Designing a minibinder against the ribonuclease VapC

A protein surface that mixes oily side chains with charged groups and exposed backbone poses a chemical dilemma. Covering the oily parts is favorable, but each polar group buried along the way loses its water and needs a new partner. Our target, the ribonuclease VapC from Betaproteobacteria, offers such a surface.

The target sequence is: MFRATSSPAHQRLRLALRRREPVFMVEVVYQELLQGARDAAHFIRLQTELDALPVWNAADSLELHRQAAMLYARCRWLGLTVRSPHDCVIAASAVESGLPLLHDDRDFVALAAAEPRLTFVT

The starting binder, 75 residues with three helices and a long loop, is: MSERVKEQLIRFYEKVFGGDGNPEIVEKFVDDQEKSNNAAVIAFRSRSKKFARALLKAAREFLKELEKELEKLLQ

A model of the two together, with the target as the first chain:
């Protein structure tokens, strides 16, 4: 079951690979993947694997986090639940970079109600 | 493509290609990417282990494809 990889998000990831399109990683995603390492050796192996992806970050990190906080607050004012503050940082990063978001988590679809500039890969 | 995205693609290609990635080669890869229209920002949370594994596999495959493209240009 957990080896099934035919989801739309996974298929789109394979398409990006076939087109030789770089798939950017946001810094908080990098952190989340590394913090799941089982031990120090696993951490280094994951770090090496993740070095194969470009990383996007904002030139002004404080401003990015200000935008993420505004998105979080806007969701609250609209009655939307944000389960992870990192989702707002990821969404703000997608908006600022101008890149569409590739994801496998319905929480980001809900965020689009509060941030119309958020776009998704097709 | 925004200037920030281009800057970070340049850094990435410089890192991956090392000494084989002179400025003209890096510029070509960045230009080719601008034409594609589909650079994506990945969203992931630890709850989605299947997507994380797929991302890591895709990263390894992407690097191999870049190395093949670089070899073609150096011929």
């Amino acid at each position: 079951m957990f080896r099934a990889t035919s989801s739309p998000a996974h298929q789109r990831l394979r398409l990006a690979l076939r087109r030789r399109e770089p798939v950017f990683m946001v810094e908080v995603v990098y952190q989340e993947l590394l913090q799941g390492a089982r031990d120090a050796a696993h951490f280094i192996r994951l770090q090496t694997e993740l070095d194969a992806l470009p990383v996007w970050n904002a030139a002004d990190s404080l401003e990015l986090h200000r935008q993420a906080a505004m998105l979080y607050a806007r969701c609250r004012w609209l009655g939307l639940t944000v389960r992870s503050p990192h989702d707002c940082v990821i969404a703000a990063s997608a908006v600022e970079s101008g890149l569409p978001l590739l994801h496998d988590d319905r929480d980001f679809v809900a965020l689009a109600a509060a941030e119309p500039r958020l776009t998704f890969v097709t | 493509m925004s200037e920030r995205v281009k800057e970070q693609l340049i850094r990435f290609y410089e890192k991956v290609f090392g000494g084989d990635g002179n400025p003209e080669i890096v510029e070509k890869f960045v230009d080719d990417q601008e034409k594609s229209n589909n650079a994506a920002v990945i969203a992931f949370r630890s709850r989605s282990k299947k997507f994380a594994r797929a991302l890591l596999k895709a990263a390894r495959e992407f690097l191999k494809e870049l190395e093949k493209e670089l070899e073609k240009l150096l011929q």

All structures and outcomes here are computed predictions, untested by experiment. Each candidate makes one or two swaps in the working design, meaning the best binder so far.

We begin by swapping Phe12 to Met in the binder's first helix, where the ring rests against target Ala52, Leu53 and Pro54. With methionine installed, the binder is predicted to be far inferior. It has no reliable placement on the target, so new contacts cannot be read. A flexible chain may be a poor substitute for a flat ring.

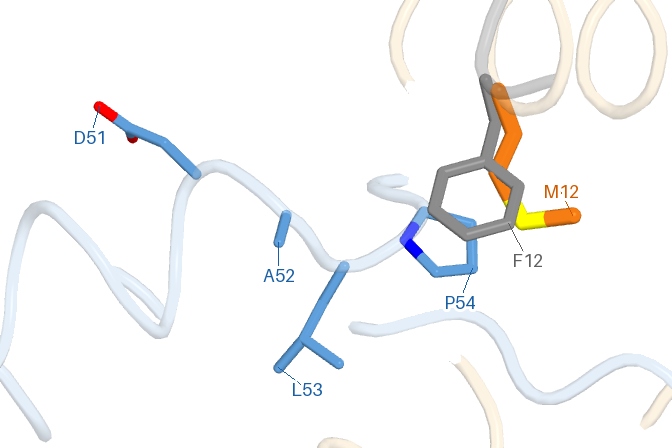
Phe12 to Met beside target Ala52, Leu53 and Pro54, with the old side chain gray, the new one orange and target residues blue. Here and below, any dashes link polar atoms that lie close in one sampled model; the text goes by what most predictions agree on, which may be fewer bonds.

The next candidate swaps Phe12 to Leu, facing the same target patch. The prediction for leucine: likely a far poorer binder than the working design. Again the complex is uncertain, which suggests that oiliness alone is insufficient here.

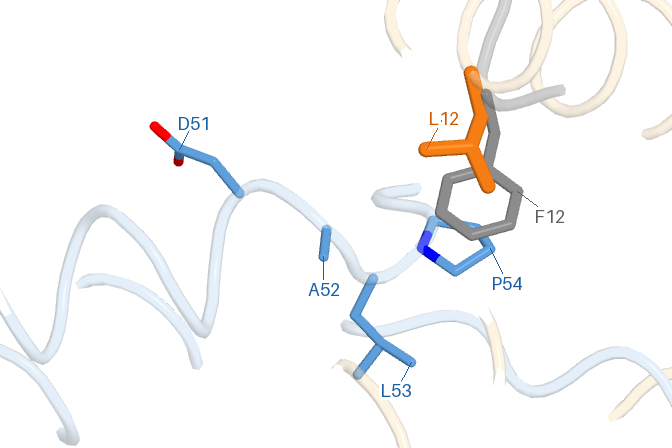
Phe12 to Leu beside target Asp51 through Pro54.

Gln8 to Arg comes together with Leu63 to Arg. In the first helix, Gln8 touches target Trp56 and hydrogen bonds to Asn57; in the third, Leu63 touches target Ala52. For this variant, predicted binding probably stays about the same. Both arginines preserve those contacts, and Arg8 also reaches target Phe24, while binder Arg4 trades its bonds to target Asn57 for a salt bridge with Glu96. Gains and losses may cancel, and neither swap is kept.

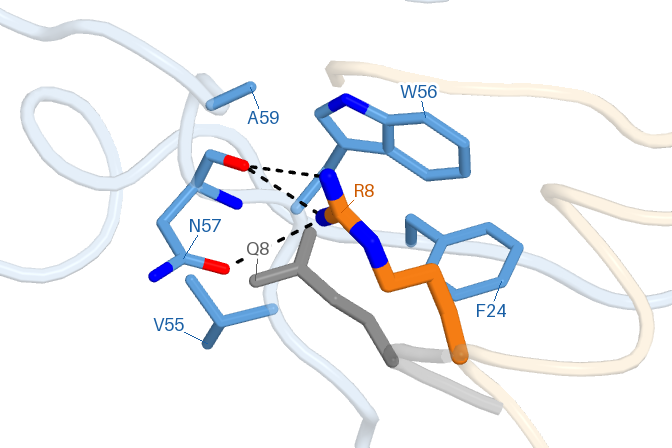
Gln8 to Arg near target Phe24, Trp56 and Asn57.

Another pair is Leu9 to Gly and Leu56 to Met. Leu9, in the first helix, covers target Pro22 and Phe24, and Leu56, in the third, meets target Leu46 and Leu50. With both installed, the binder is expected to prove much weaker. Met56 keeps its partners and adds target Glu49, but Gly9 only grazes Phe24. Glycine removes oily surface and tends to loosen helices, making it the likelier culprit, although the swaps are not tested separately.

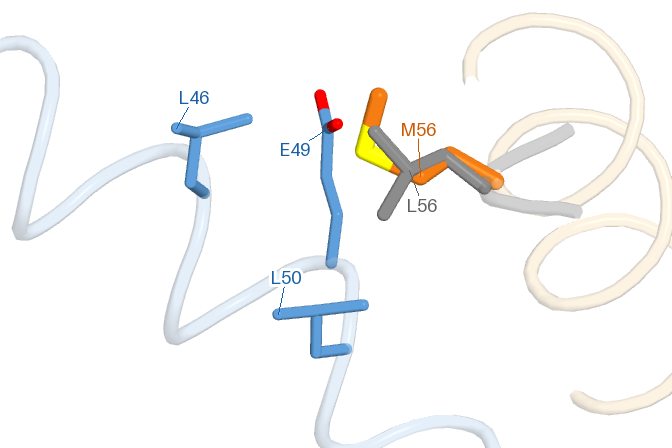
Leu56 to Met near target Leu46, Glu49 and Leu50.

In the second helix, Gln33 to Leu replaces a side chain lying against target Pro22. The computed verdict: likely a poorer binder than the working design. Leucine merely brushes target Arg20 and Pro22, and binder Glu65 loses its salt bridge to Arg20. This charged neighborhood may prefer a polar side chain.

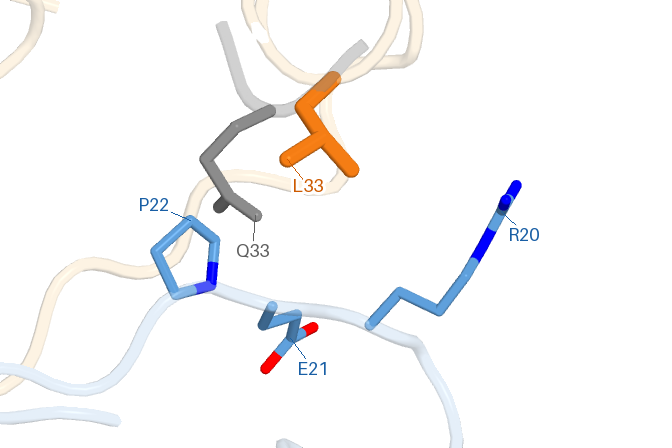
Gln33 to Leu near target Arg20, Glu21 and Pro22.

Next come Arg45 to Tyr in the long loop and Ala54 to Leu in the third helix. Arg45 lightly contacts target Glu32, Ser84 and Asp87, and Ala54 sits against target His10. For this pair, modelled binding probably deteriorates. Tyr45 lies against all three of arginine's neighbors plus target Phe108, and Leu54 still meets His10. Removing a positive charge beside two acids may cost more than closer contact repays, though either swap could be responsible.

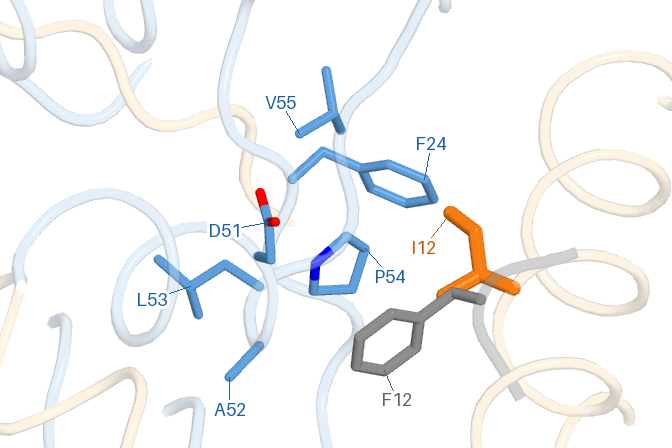
Arg45 to Tyr among target Glu32, Ser84, Asp87 and Phe108.

Phe12 to Ile returns to the ring that covers target Ala52, Leu53 and Pro54. With isoleucine in place, the binder is predicted to be far inferior, and no dependable arrangement of the complex emerges. Three oily side chains without rings have now fared alike, pointing to shape as the likely requirement.

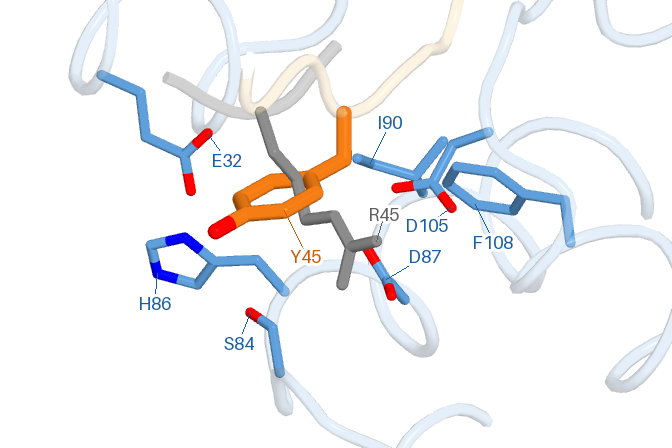
Phe12 to Ile near target Phe24 and Asp51 through Val55.

Phe12 to His puts another side chain against that patch. Histidine in the binder: likely better than the working design, according to the prediction. His12 retains contact with target Leu53 and Pro54 and adds a hydrogen bond to the backbone of Ala52. It plausibly supplies the flat shape while also satisfying a polar backbone group. This candidate becomes the working design.

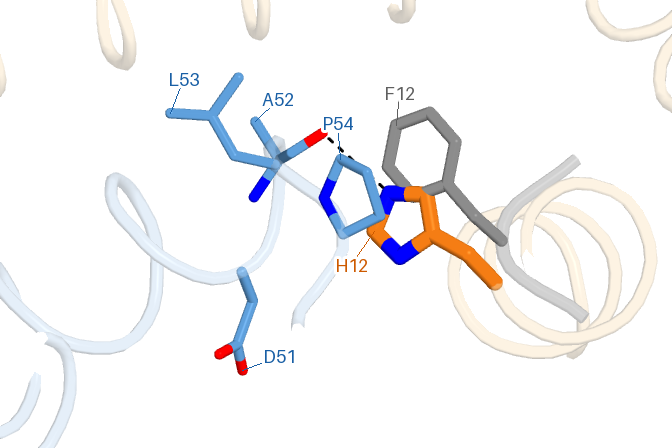
Phe12 to His beside target Ala52, Leu53 and Pro54.

Leu55 to Ile alters a third-helix residue that touches target Leu13 and Leu33. For this variant, predicted binding probably improves. Isoleucine meets the same two leucines, so the contacts do not readily explain the gain; its different branching may simply fit better. Ile55 joins His12 in the working design.

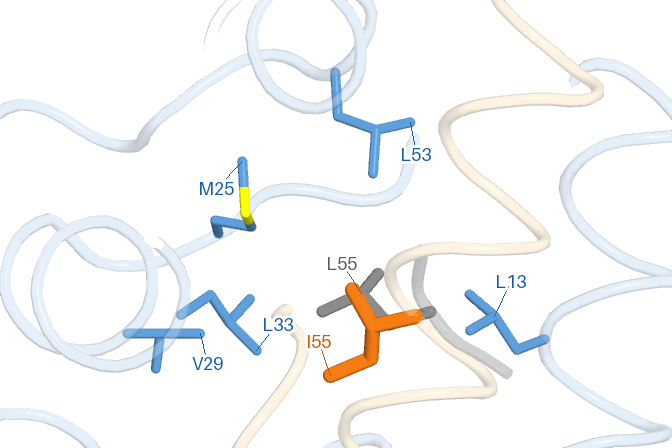
Leu55 to Ile among target Leu13, Met25, Val29, Leu33 and Leu53.

Two loop swaps follow, Ser36 to Asn and Ala39 to Ile. Ser36 touches target Glu21, and Ala39 nestles against target Pro22 and Leu99. With both installed, the binder is expected to be much poorer. Asn36 finds no lasting partner, Ile39 only skims the surface, and binder Asn38 loses its hydrogen bond to target Glu21. Extra bulk at either position may lift the loop away.

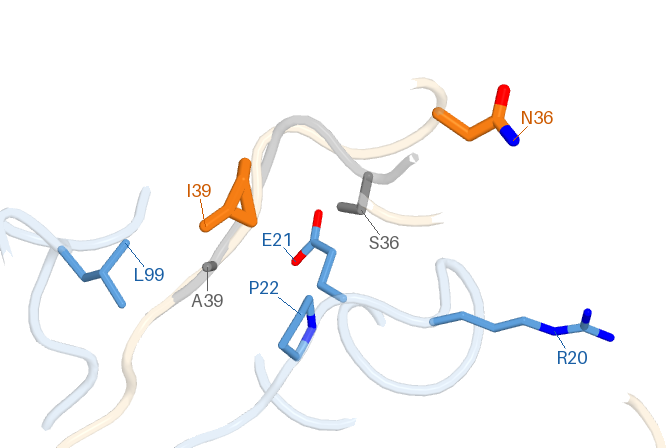
Ser36 to Asn and Ala39 to Ile near target Glu21, Pro22 and Leu99.

Asn37 to Ala changes a loop residue with no persistent target contact. The prediction: likely a poorer binder than the working design. Alanine makes no steady contact either, while binder Lys50 loses a hydrogen bond to the backbone of target Thr5. The cause is unclear, but asparagine can adopt turn geometries that alanine disfavors and may help shape the loop.

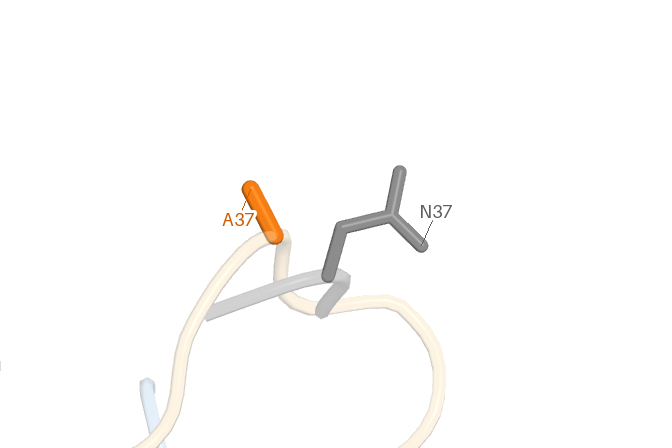
Asn37 to Ala, with no target residue close enough to draw.

Phe29 to Ala removes a second-helix ring that only grazes target Arg20. For this variant, computed binding probably falls sharply. Ala29 has no regular contact with the target, and distant contacts disappear, including the salt bridge from binder Arg4 to target Glu96. The ring may support the binder's own fold, positioning other residues for the interface.

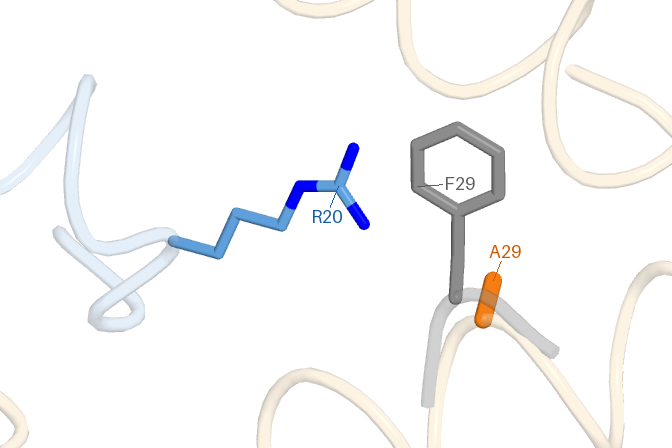
Phe29 to Ala near target Arg20.

Gln33 to Leu is now tried in the updated working design, where glutamine lies against target Arg20 and Pro22. With leucine installed, the binder is again predicted to be inferior. This time both contacts survive, so looser contact cannot explain both results. Loss of the polar amide is a more consistent explanation.

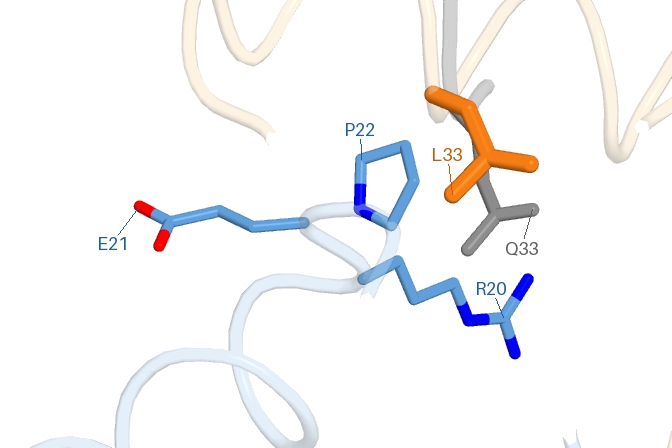
Gln33 to Leu beside target Arg20, Glu21 and Pro22.

Phe51 to Ser and Phe62 to Asn replace two rings in the third helix. Phe51 touches target Ala9, His10, His103 and Asp104, and Phe62 touches target Ala52 and Leu53. The modelled result: likely a better binder than the working design. Ser51 hydrogen bonds to target His10 and Asp104, while Asn62 bonds to the backbone of target Ala52 and contacts Leu17 and Leu53. Both seem to give partners to polar groups that a ring merely covered. Neither can take sole credit, and both are carried forward.

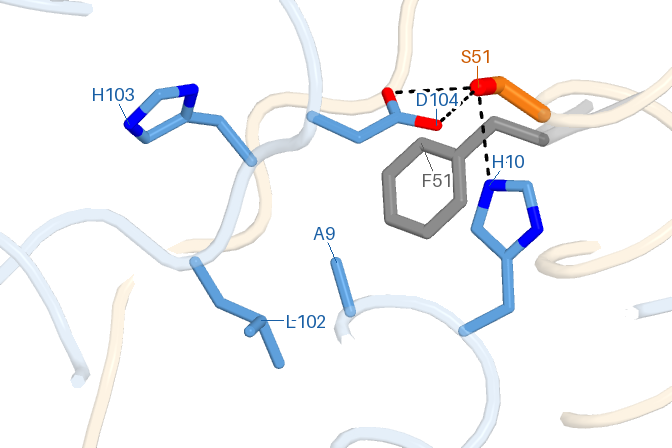
Phe51 to Ser near target Ala9, His10, His103 and Asp104.

Phe29 to Leu revisits the ring with only a glancing contact to target Arg20. For the leucine variant, predicted binding probably deteriorates greatly. Leu29 makes no lasting target contact, and binder Arg4 again loses its salt bridge to target Glu96. If the ring does brace the fold, even a sizable oily replacement seems unable to do its job.

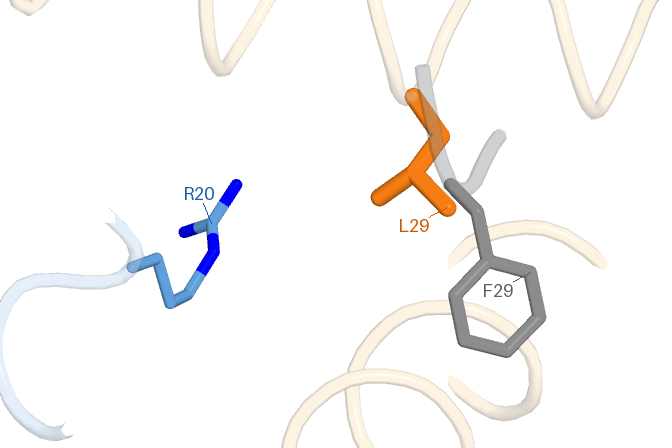
Phe29 to Leu near target Arg20.

Ala58 to Arg changes a third-helix residue of the binder that rests on target Leu13. With arginine installed, the binder is expected to prove far weaker. The new side chain reaches target Leu13, Leu17 and Val23, all oily. More contact need not be favorable: here it probably forces bulk and an unpaired charge into a hydrophobic patch.

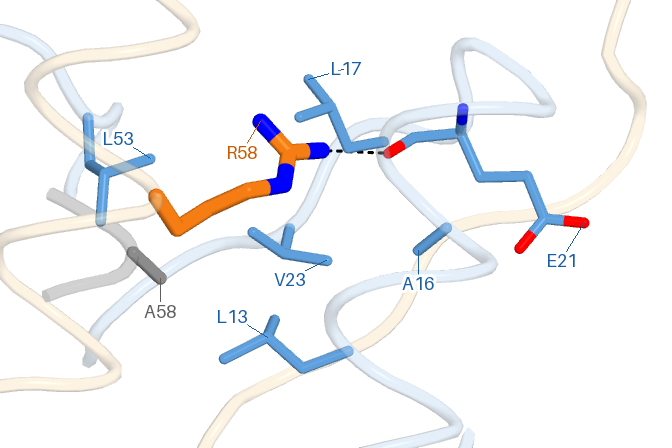
Ala58 to Arg among target Leu13, Leu17 and Val23.

Ser51 to Thr adds a methyl group to the residue that hydrogen bonds with target His10 and Asp104. Threonine in the binder: by prediction, likely far poorer than the working design. It makes only faint contact with those residues, and both bonds are gone. The methyl may keep the hydroxyl from pointing toward its partners.

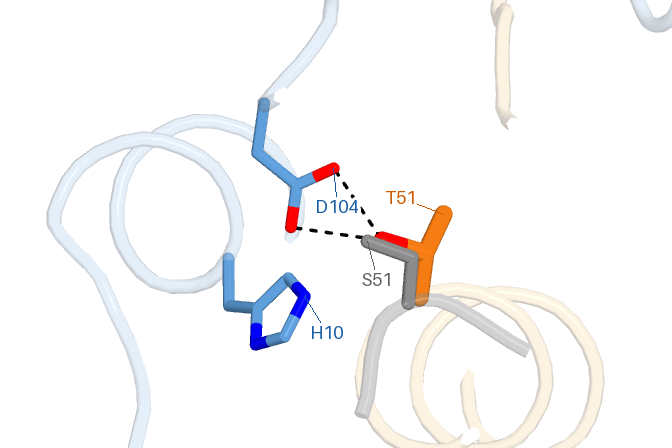
Ser51 to Thr beside target His10 and Asp104.

Leu9 to Met is paired with Phe44 to Tyr. Leu9 covers target Pro22 and Phe24, while Phe44, in the loop, sits among target Ala9, His10, Leu13, Leu102, His103 and Asp104. For this variant, modelled binding probably drops steeply. Met9 keeps its partners, but Tyr44 loses both target leucines. The added hydroxyl may displace the ring, although methionine's flexibility could also contribute.

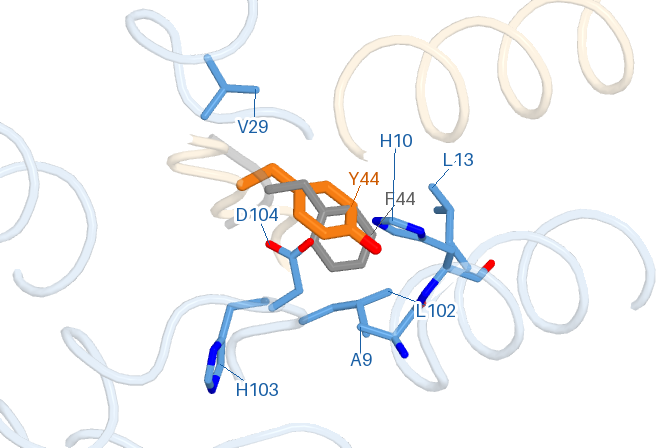
Phe44 to Tyr among target Ala9, His10, Leu13 and Leu102 through Asp104.

Ala40 to Leu enlarges a loop residue whose backbone hydrogen bonds to the backbones of target Pro22 and Phe24. With leucine installed, the binder is predicted to be about equivalent. The bonds remain, and the side chain reaches target Val23, Leu102 and Val121. Binder Val41, Ile42 and Arg45 give up some contacts, perhaps offsetting the gain, and the swap is not kept.

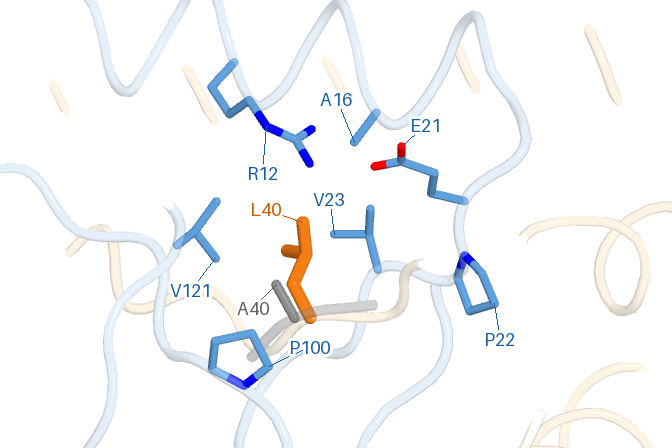
Ala40 to Leu near target Pro22, Val23 and Val121.

The best design overall therefore carries Phe12 to His, Phe51 to Ser, Leu55 to Ile and Phe62 to Asn. It is predicted to bind far better than the start, with a confidently modelled interface.

Its sequence is: MSERVKEQLIRHYEKVFGGDGNPEIVEKFVDDQEKSNNAAVIAFRSRSKKSARAILKAARENLKELEKELEKLLQ

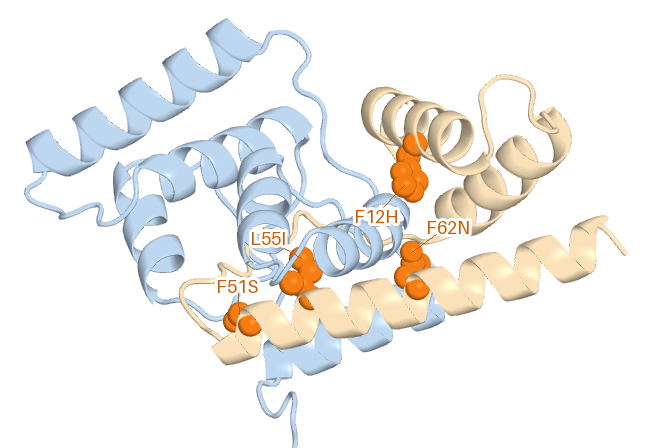
The whole final complex, with the target pale blue, the binder pale orange and the side chains that differ from the start as orange spheres.

The predictions favor a binder that engages this target with its first helix, long loop and third helix. In the first helix, oily Val5 and Leu9 cover target Phe24, while Arg4 and Gln8 hydrogen bond to target Asn57. Position 12 appears to need a flat ring, preferably histidine, which can also bond to the target backbone.

In the modelled loop, binder residues 40 to 43 pair backbone to backbone with target Pro22, Phe24, Pro100 and Leu102, and position 40 accepts alanine or leucine. Binder Phe44 reaches target Leu13 and Leu102, and binder Arg45 and Arg47 supply positive charge to the acidic patch around target Asp87. In the third helix, the favored design sets oily Ile55 and Leu56 and a small Ala58 against target leucines, with serine at 51 and asparagine at 62 where the target offers hydrogen bonds.

The predictions disfavor ringless oily residues at binder position 12, leucine at 33, threonine at 51 and a large charged residue at 58. Paired swaps also suggest caution about enlarging positions 36 and 39 or altering 9, 44 and 45. Binder Phe29 and Asn37 are best retained despite making little or no target contact, possibly because they hold the contacting residues in place.